The target was a putative pre-16S rRNA nuclease from Bacteroidota.

Target sequence: MGIFLALDYGEKRTGLAVTDINKIIASGLTALSTIEVIPYLIKYCEKNFIEKIIIGYPKKYNNTESQVETKIKDFIKKLNLSLPKIPVVRHDERFTSKIASNVILESGVGKRKRQDKLLVDKVSATILLQSYLYTRNNI

Starting binder sequence: NEEEERKELGKKLEKENAAQIYKHFRDFMKILEKGEFTEEVGEEYLSKVLKLLVMYEIAKAMQ

The predicted pose of the binder on its target:
């Protein structure tokens, strides 16, 4: 029995979050340049058992979804080739994204320096994963 | 020193936020098991937990 790992995919940067073994609490793992994600996961899986990878859908503003979604689908193909035993699922967090944006704004995270942006990436991945845990248990 | 005090505060806040998240999750599971879930219950749970998750990540960053 392994953990869940979420990727908050971005073209340049990707946030990573993982669950505890009981899949109750999501927590930030790291934030990486997107090109580094698959090599990182290959190495991470040498010592950790990922049961499922969760990837969000792109934000749906002004029809830019198709370009980002195409890149996500290409990324998933590469991920499946590299880690074929780990299922990948997509999670739509539209319900939680407005709540999450307001919470991040109220916290002041991301206003100060570039290291705050890496924290924002981790927080976003954490929220994606916690949202998945919520819907998984609700359904 | 100031850095060690910040790290120790970060560790304390991390544990407290995680414990509260766990408690809210267990309370939410009890509601689901009883069939008492509503959209308002779900929004209340997520609002509380997401705020705690932000603070939890900030506490980790303090370390």
């Amino acid at each position: 029995m392994g953990i869940f790992l979420a990727l908050d995919y971005g073209e340049k940067r990707t946030g990573l979050a993982v669950t505890d073994i009981n899949k109750i609490i999501a927590s930030g793992l790291t934030a990486l340049s997107t090109i580094e994600v698959i090599p990182y996961l290959i190495k991470y899986c040498e010592k950790n058992f990922i049961e499922k990878i969760i990837i969000g859908y792109p934000k749906k503003y002004n029809n830019t979804e198709s370009q980002v979604e195409t890149k996500i689908k290409d990324f998933i193909k590469k991920l499946n080739l590299s880690l074929p035993k780990i299922p990948v699922v997509r999670h739509d967090e539209r319900f939680t994204s407005k709540i999450a944006s307001n919470v991040i704004l109220e916290s002041g995270v991301g206003k100060r320096k570039r290291q705050d942006k890496l924290l924002v990436d981790k927080v976003s991945a954490t929220i994606l994963l916690q949202s998945y845990l919520y819907t998984r248990n609700n359904i | 020193n100031e850095e060690e005090e910040r790290k120790e505060l970060g560790k304390k806040l991390e544990k407290e936020n995680a414990a509260q998240i766990y408690k809210h999750f267990r309370d939410f599971m009890k509601i689901l098991e009883k069939g008492e879930f509503t959209e308002e219950v779900g929004e209340e749970y997520l609002s509380k937990v997401l705020k705690l998750l932000v603070m939890y990540e900030i506490a980790k960053a303090m370390q």

All structures and outcomes here came from a structural model, so they are plausible predictions that no experiment has checked.

## Variant 1: V49L

The first change replaced V49, in the binder's second helix, with leucine. The valine had packed against the target's Q130.

Predicted affinity rose, and this variant became the current lead. L49 still rested on Q130, while the binder's L50 traded target I99 for A100 and V103, and its K51 formed a salt bridge with target E106. Two contacts from the first helix disappeared. Leucine reaches further than valine and suits a helix better, so it may have helped the second helix settle against the target.

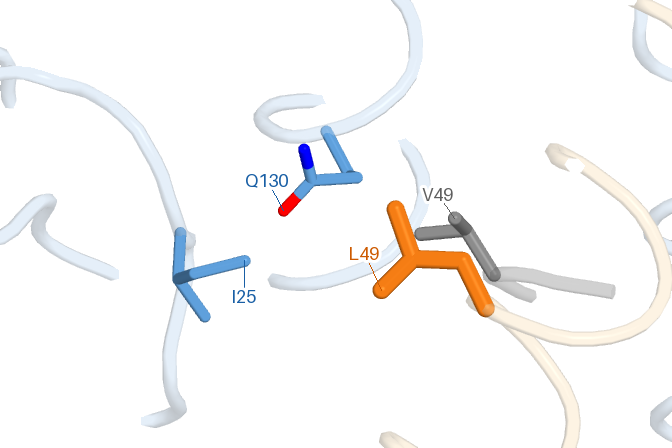
V49L beside target I25 and Q130, with the old side chain in gray, the new one in orange and target residues in blue. Each close-up shows one of several predicted models, with close polar atoms joined by dashes; the text follows the consensus of the predictions, so the two can differ.

## Variant 2: E39L

Near the start of the second helix, E39 became leucine. The glutamate had made no consistent contact with the target.

The modelled interaction got much weaker, and the change was dropped. The model could not place this binder with confidence, and the contacts offered no explanation.

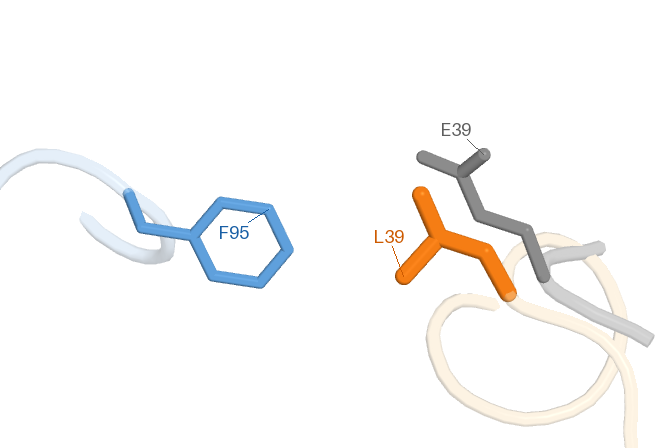
E39L near target F95, with the variant laid onto the earlier design's pose.

## Variant 3: F37Y and E57D

F37, in the binder's loop, had grazed the target's Y134. E57, in the second helix, had hydrogen-bonded to the backbone of target G28 and packed against V123. They became tyrosine and aspartate.

Predicted affinity decreased, so the current lead stayed. The binder took a different pose, with Y37 brushing target I99, N102 and V103, and D57 finding no lasting partner. Shortening the acidic side chain may have loosened an anchor, although the loop change could also have been responsible.

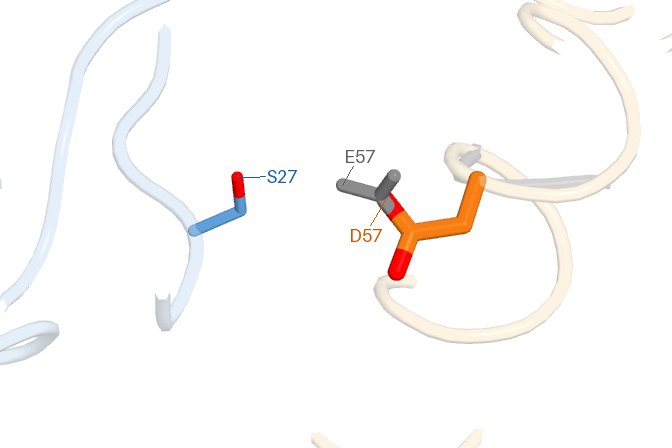
E57D near target S27, with the old binder laid onto the new pose.

## Variant 4: Y56M

Methionine replaced Y56, a second-helix residue in faint contact with the target's S27.

By the model, this variant was far less likely to bind, and it was set aside. No reliable pose emerged, which so slight a contact did little to explain.

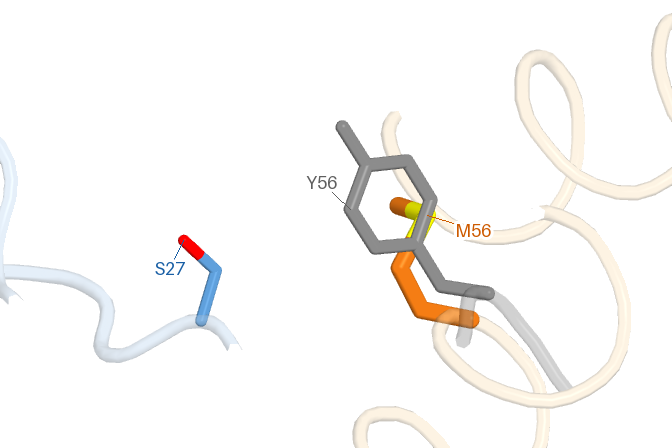
Y56M beside target S27.

## Variant 5: F25H

In the binder's first helix, F25 had packed against I24 in a target loop. It was changed to histidine.

The modelled interaction got stronger, making this the current lead. H25 kept the contact with target I24. A smaller, more polar ring may have suited a partly exposed site, but no new contact accounted for the gain.

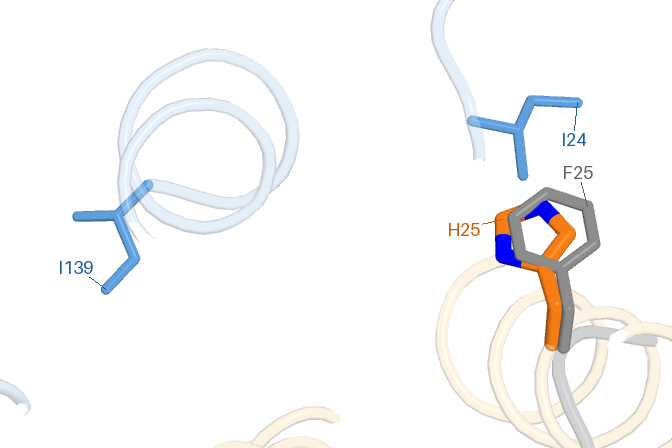
F25H with target I24 and I139.

## Variant 6: E43M, L50K and E57Q

These changes all lay in the second helix. E43 had lightly touched target I99 and Y134, and L50 had packed among A100, V103, I127 and Q130. E57 had hydrogen-bonded to the target's G28 backbone and rested on V123.

Predicted affinity fell sharply, and none of the changes was kept. The model found no dependable pose. Putting a charged lysine into a largely hydrophobic patch seemed the likeliest problem, though its effect could not be separated from the other two.

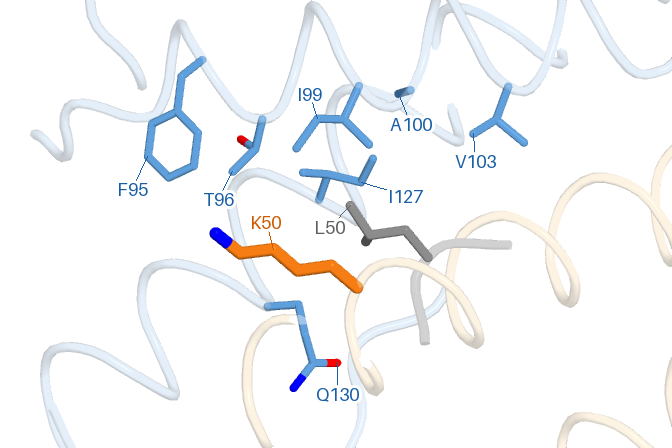
L50K among target F95, T96, I99, A100, V103, I127 and Q130.

## Variant 7: Y56M

Y56M was tried again, now in a binder carrying H25. As before, the tyrosine had only skimmed target S27.

Predicted affinity increased, and the variant took over as the current lead. M56 made no regular target contact, and the binder's Y22 lost its packing against target I25. The contacts did not explain the reversal. Since F25H was the only difference between the two attempts, the effect apparently depended on that background, or on variability in the prediction.

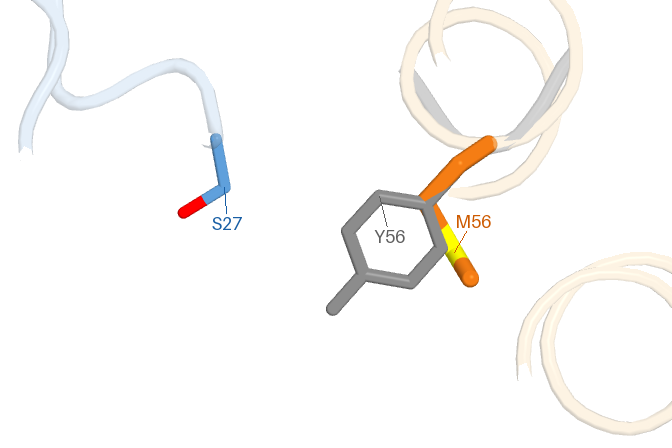
Y56M near target S27.

## Variant 8: Y22R and H24E

Two first-helix residues, Y22 and H24, became arginine and glutamate. Neither had been in steady contact with the target.

This variant was more likely to bind, by the model, and both changes were carried forward. The new side chains also stayed clear of the target, but the binder's L49 gained packing against target I25. Charged, helix-friendly residues may have suited these positions and helped indirectly, though neither was tested alone.

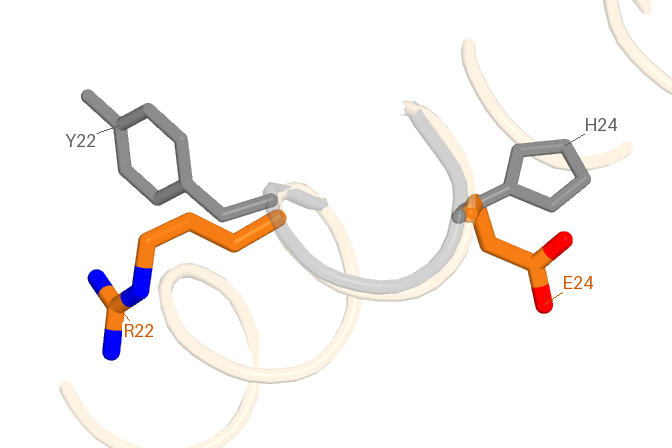
Y22R and H24E, with no target residue close enough to be drawn.

## Variant 9: S47Y

S47, in the second helix, had just reached target I99 and V103. Tyrosine took its place.

Predicted affinity was essentially unchanged, and the current lead was retained. Y47 packed against target I99, V103 and E106 and hydrogen-bonded to E106, while the binder's K51 lost its salt bridge to that same glutamate. The gain and the loss may have cancelled.

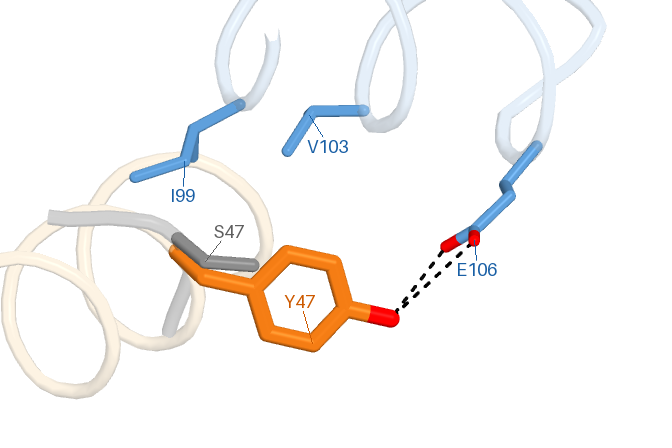
S47Y with target I99, V103 and E106.

## Variant 10: L32V

L32, toward the end of the first helix, had made marginal contact with target N138. It was shortened to valine.

The modelled interaction stayed about as strong, so the change was not adopted. V32 had no persistent target contact, suggesting that the leucine's light touch had contributed little.

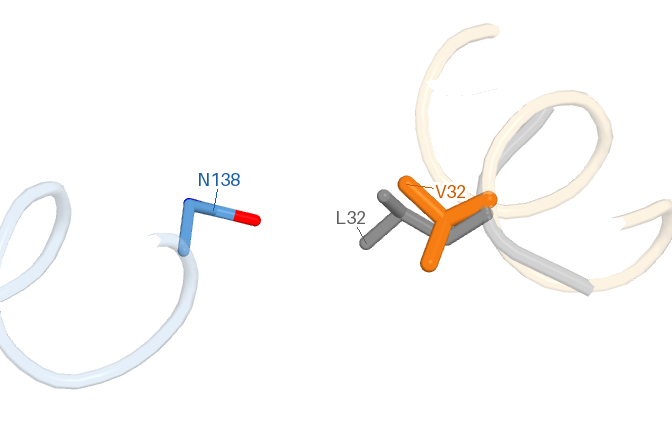
L32V near target N138.

## Variant 11: L32V, E39L and S47Y

Three earlier changes were combined. In the current lead, L32 had grazed target N138, E39 had no steady partner, and S47 had brushed I99 and V103.

Predicted affinity rose, and all three entered the current lead. V32 lightly touched target N138, and L39 skimmed Y134 and I139. Y47 again packed on I99, V103 and E106, with its hydrogen bond to E106 appearing as the K51 salt bridge vanished. Elsewhere, the binder's F37 packed against target N138, E57 formed a salt bridge with K122, and I58 met L119.

Contacts thus grew at both ends of the second helix, which may have seated it better. No single change could take the credit: two had been neutral alone, and E39L had been strongly unfavorable in an earlier background.

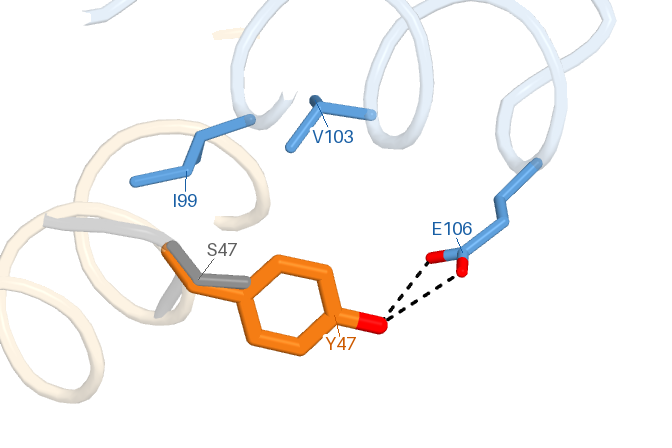
S47Y against target I99, V103 and E106.

## Variant 12: L53T

L53, in the second helix, had packed against target T126 and Q130. It was replaced by threonine.

The modelled interaction weakened, and leucine stayed. T53 still touched T126 and hydrogen-bonded to Q130. Some packing appeared elsewhere, but binder L49 lost target I25, E57 lost its salt bridge with K122, and I58 lost L119. A short, beta-branched side chain probably filled this site less well, and the added hydrogen bond did not appear to compensate.

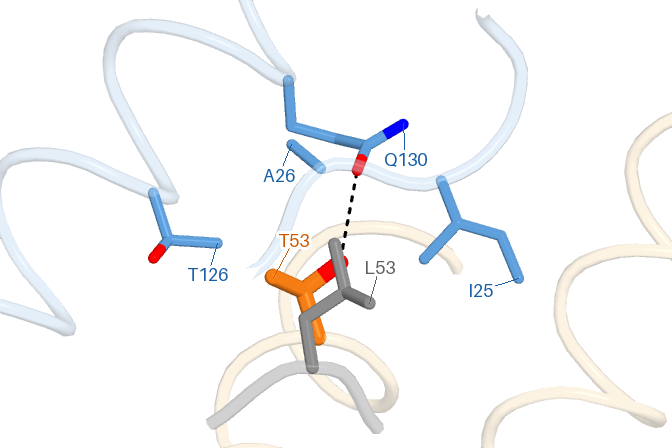
L53T with target I25, A26, T126 and Q130.

## Variant 13: F28Y, E43L and L50I

In the first helix, F28 had rested on target N138. In the second, E43 had packed against target I99, and L50 against A100, V103, I127 and Q130. They became tyrosine, leucine and isoleucine, respectively.

A large decrease in predicted affinity followed, and the variant was discarded. Y28 added a hydrogen bond to target N138, and L43 moved to F95. I50 kept V103 and I127 and gained I99, but lost A100 and Q130. The binder's E57 salt bridge and I58 packing also went. Isoleucine's different branching may have shifted the helix, though any of the three changes could have contributed.

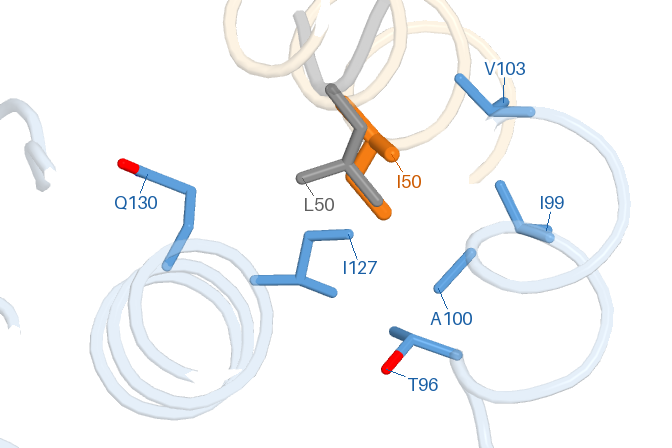
L50I among target T96, I99, A100, V103, I127 and Q130.

## Variant 14: F37W, L53F and A61L

Three side chains were enlarged. The binder's loop residue F37 had packed on target N138. In the second helix, L53 had packed on T126 and Q130, and A61 had grazed L119.

The model made this variant much less likely to bind, leaving the current lead in place. It gave no trustworthy pose. The added bulk may have crowded the interface, but the responsible position could not be identified.

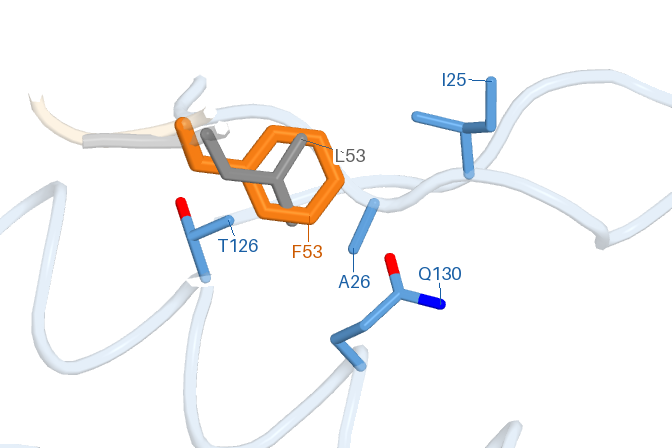
L53F with target I25, A26, T126 and Q130.

## Variant 15: L53V and E57D

Two second-helix side chains were shortened. L53 had lain against target T126 and Q130, while E57 had combined its G28 backbone hydrogen bond with the K122 salt bridge and packing on V123.

Predicted affinity fell, and neither change was retained. V53 kept both partners. D57 still reached target G28 and V123 and added packing and a hydrogen bond with T126, but lacked the salt bridge. As with L53T, binder L49 and I58 lost target I25 and L119. Shortening position 53 might therefore explain much of the decline, leaving the aspartate's share uncertain.

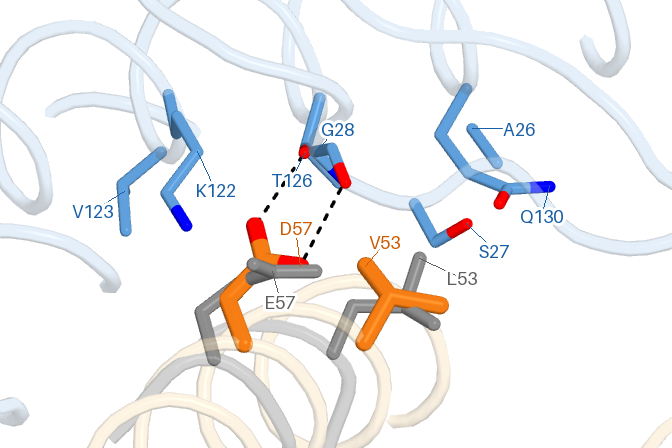
L53V and E57D with target A26, S27, G28, K122, V123, T126 and Q130.

## Variant 16: I21L and V54L

I21, in the first helix, had packed against target I25. V54, in the second, had lightly touched V103, S107, V109, V123 and I127. Both became leucine.

The modelled interaction became far weaker, and the current lead stood. The model could not settle on a pose. With so many close neighbors, position 54 may have lacked room for leucine, although I21L could also have mattered.

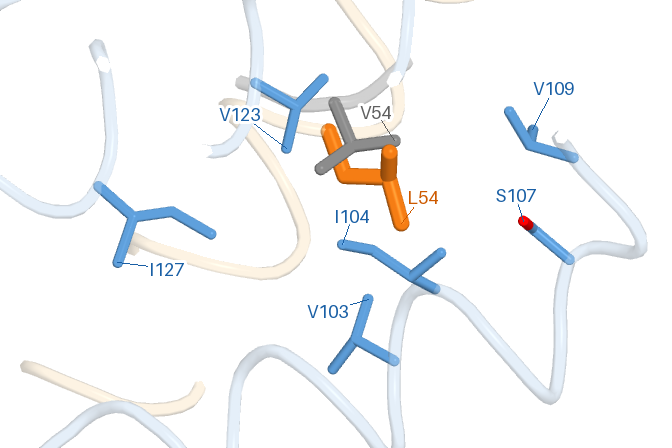
V54L among target V103, I104, S107, V109, V123 and I127.

## The overall best design

Variant 11 was the best overall, carrying Y22R, H24E, F25H, L32V, E39L, S47Y, V49L and Y56M. Its predicted affinity was far higher than the starting binder's, and its interface was modelled with confidence.

Final binder sequence: NEEEERKELGKKLEKENAAQIRKEHRDFMKIVEKGEFTLEVGEEYLYKLLKLLVMMEIAKAMQ

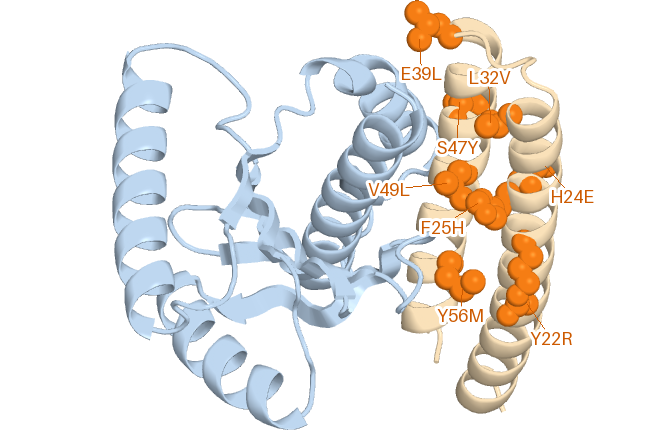
The whole final complex, with the target in pale blue, the binder in pale orange and side chains that differ from the start as orange spheres.

## What this target wants from a binder

The predictions favored a helix laying leucines along the target's helical surface. Binder L46 covered target T96, I99 and Y134, L49 met I25 and Q130, L50 sat among A100, V103, I127 and Q130, and L53 rested on T126 and Q130. At one end, glutamate at binder position 57 reached the target's G28 backbone and K122, while I58 packed on L119.

Around this core, the favored design placed I21 and the ring of H25 against target I25 and I24, and the aromatic F28 and F37 against N138. The backbone of binder G42 hydrogen-bonded to target Y134. Y47 offered both a ring and a hydrogen bond near target E106, but was favored only in combination.

The predictions argued most directly against shortening L53 to threonine. Variants with lysine or isoleucine at 50, valine or phenylalanine at 53, leucine at 54, or aspartate or glutamine at 57 also fared worse, always alongside other changes. An extra hydrogen bond was no guarantee of a predicted gain, and changes at the margins, such as binder positions 39 and 56, needed judging afresh in each background.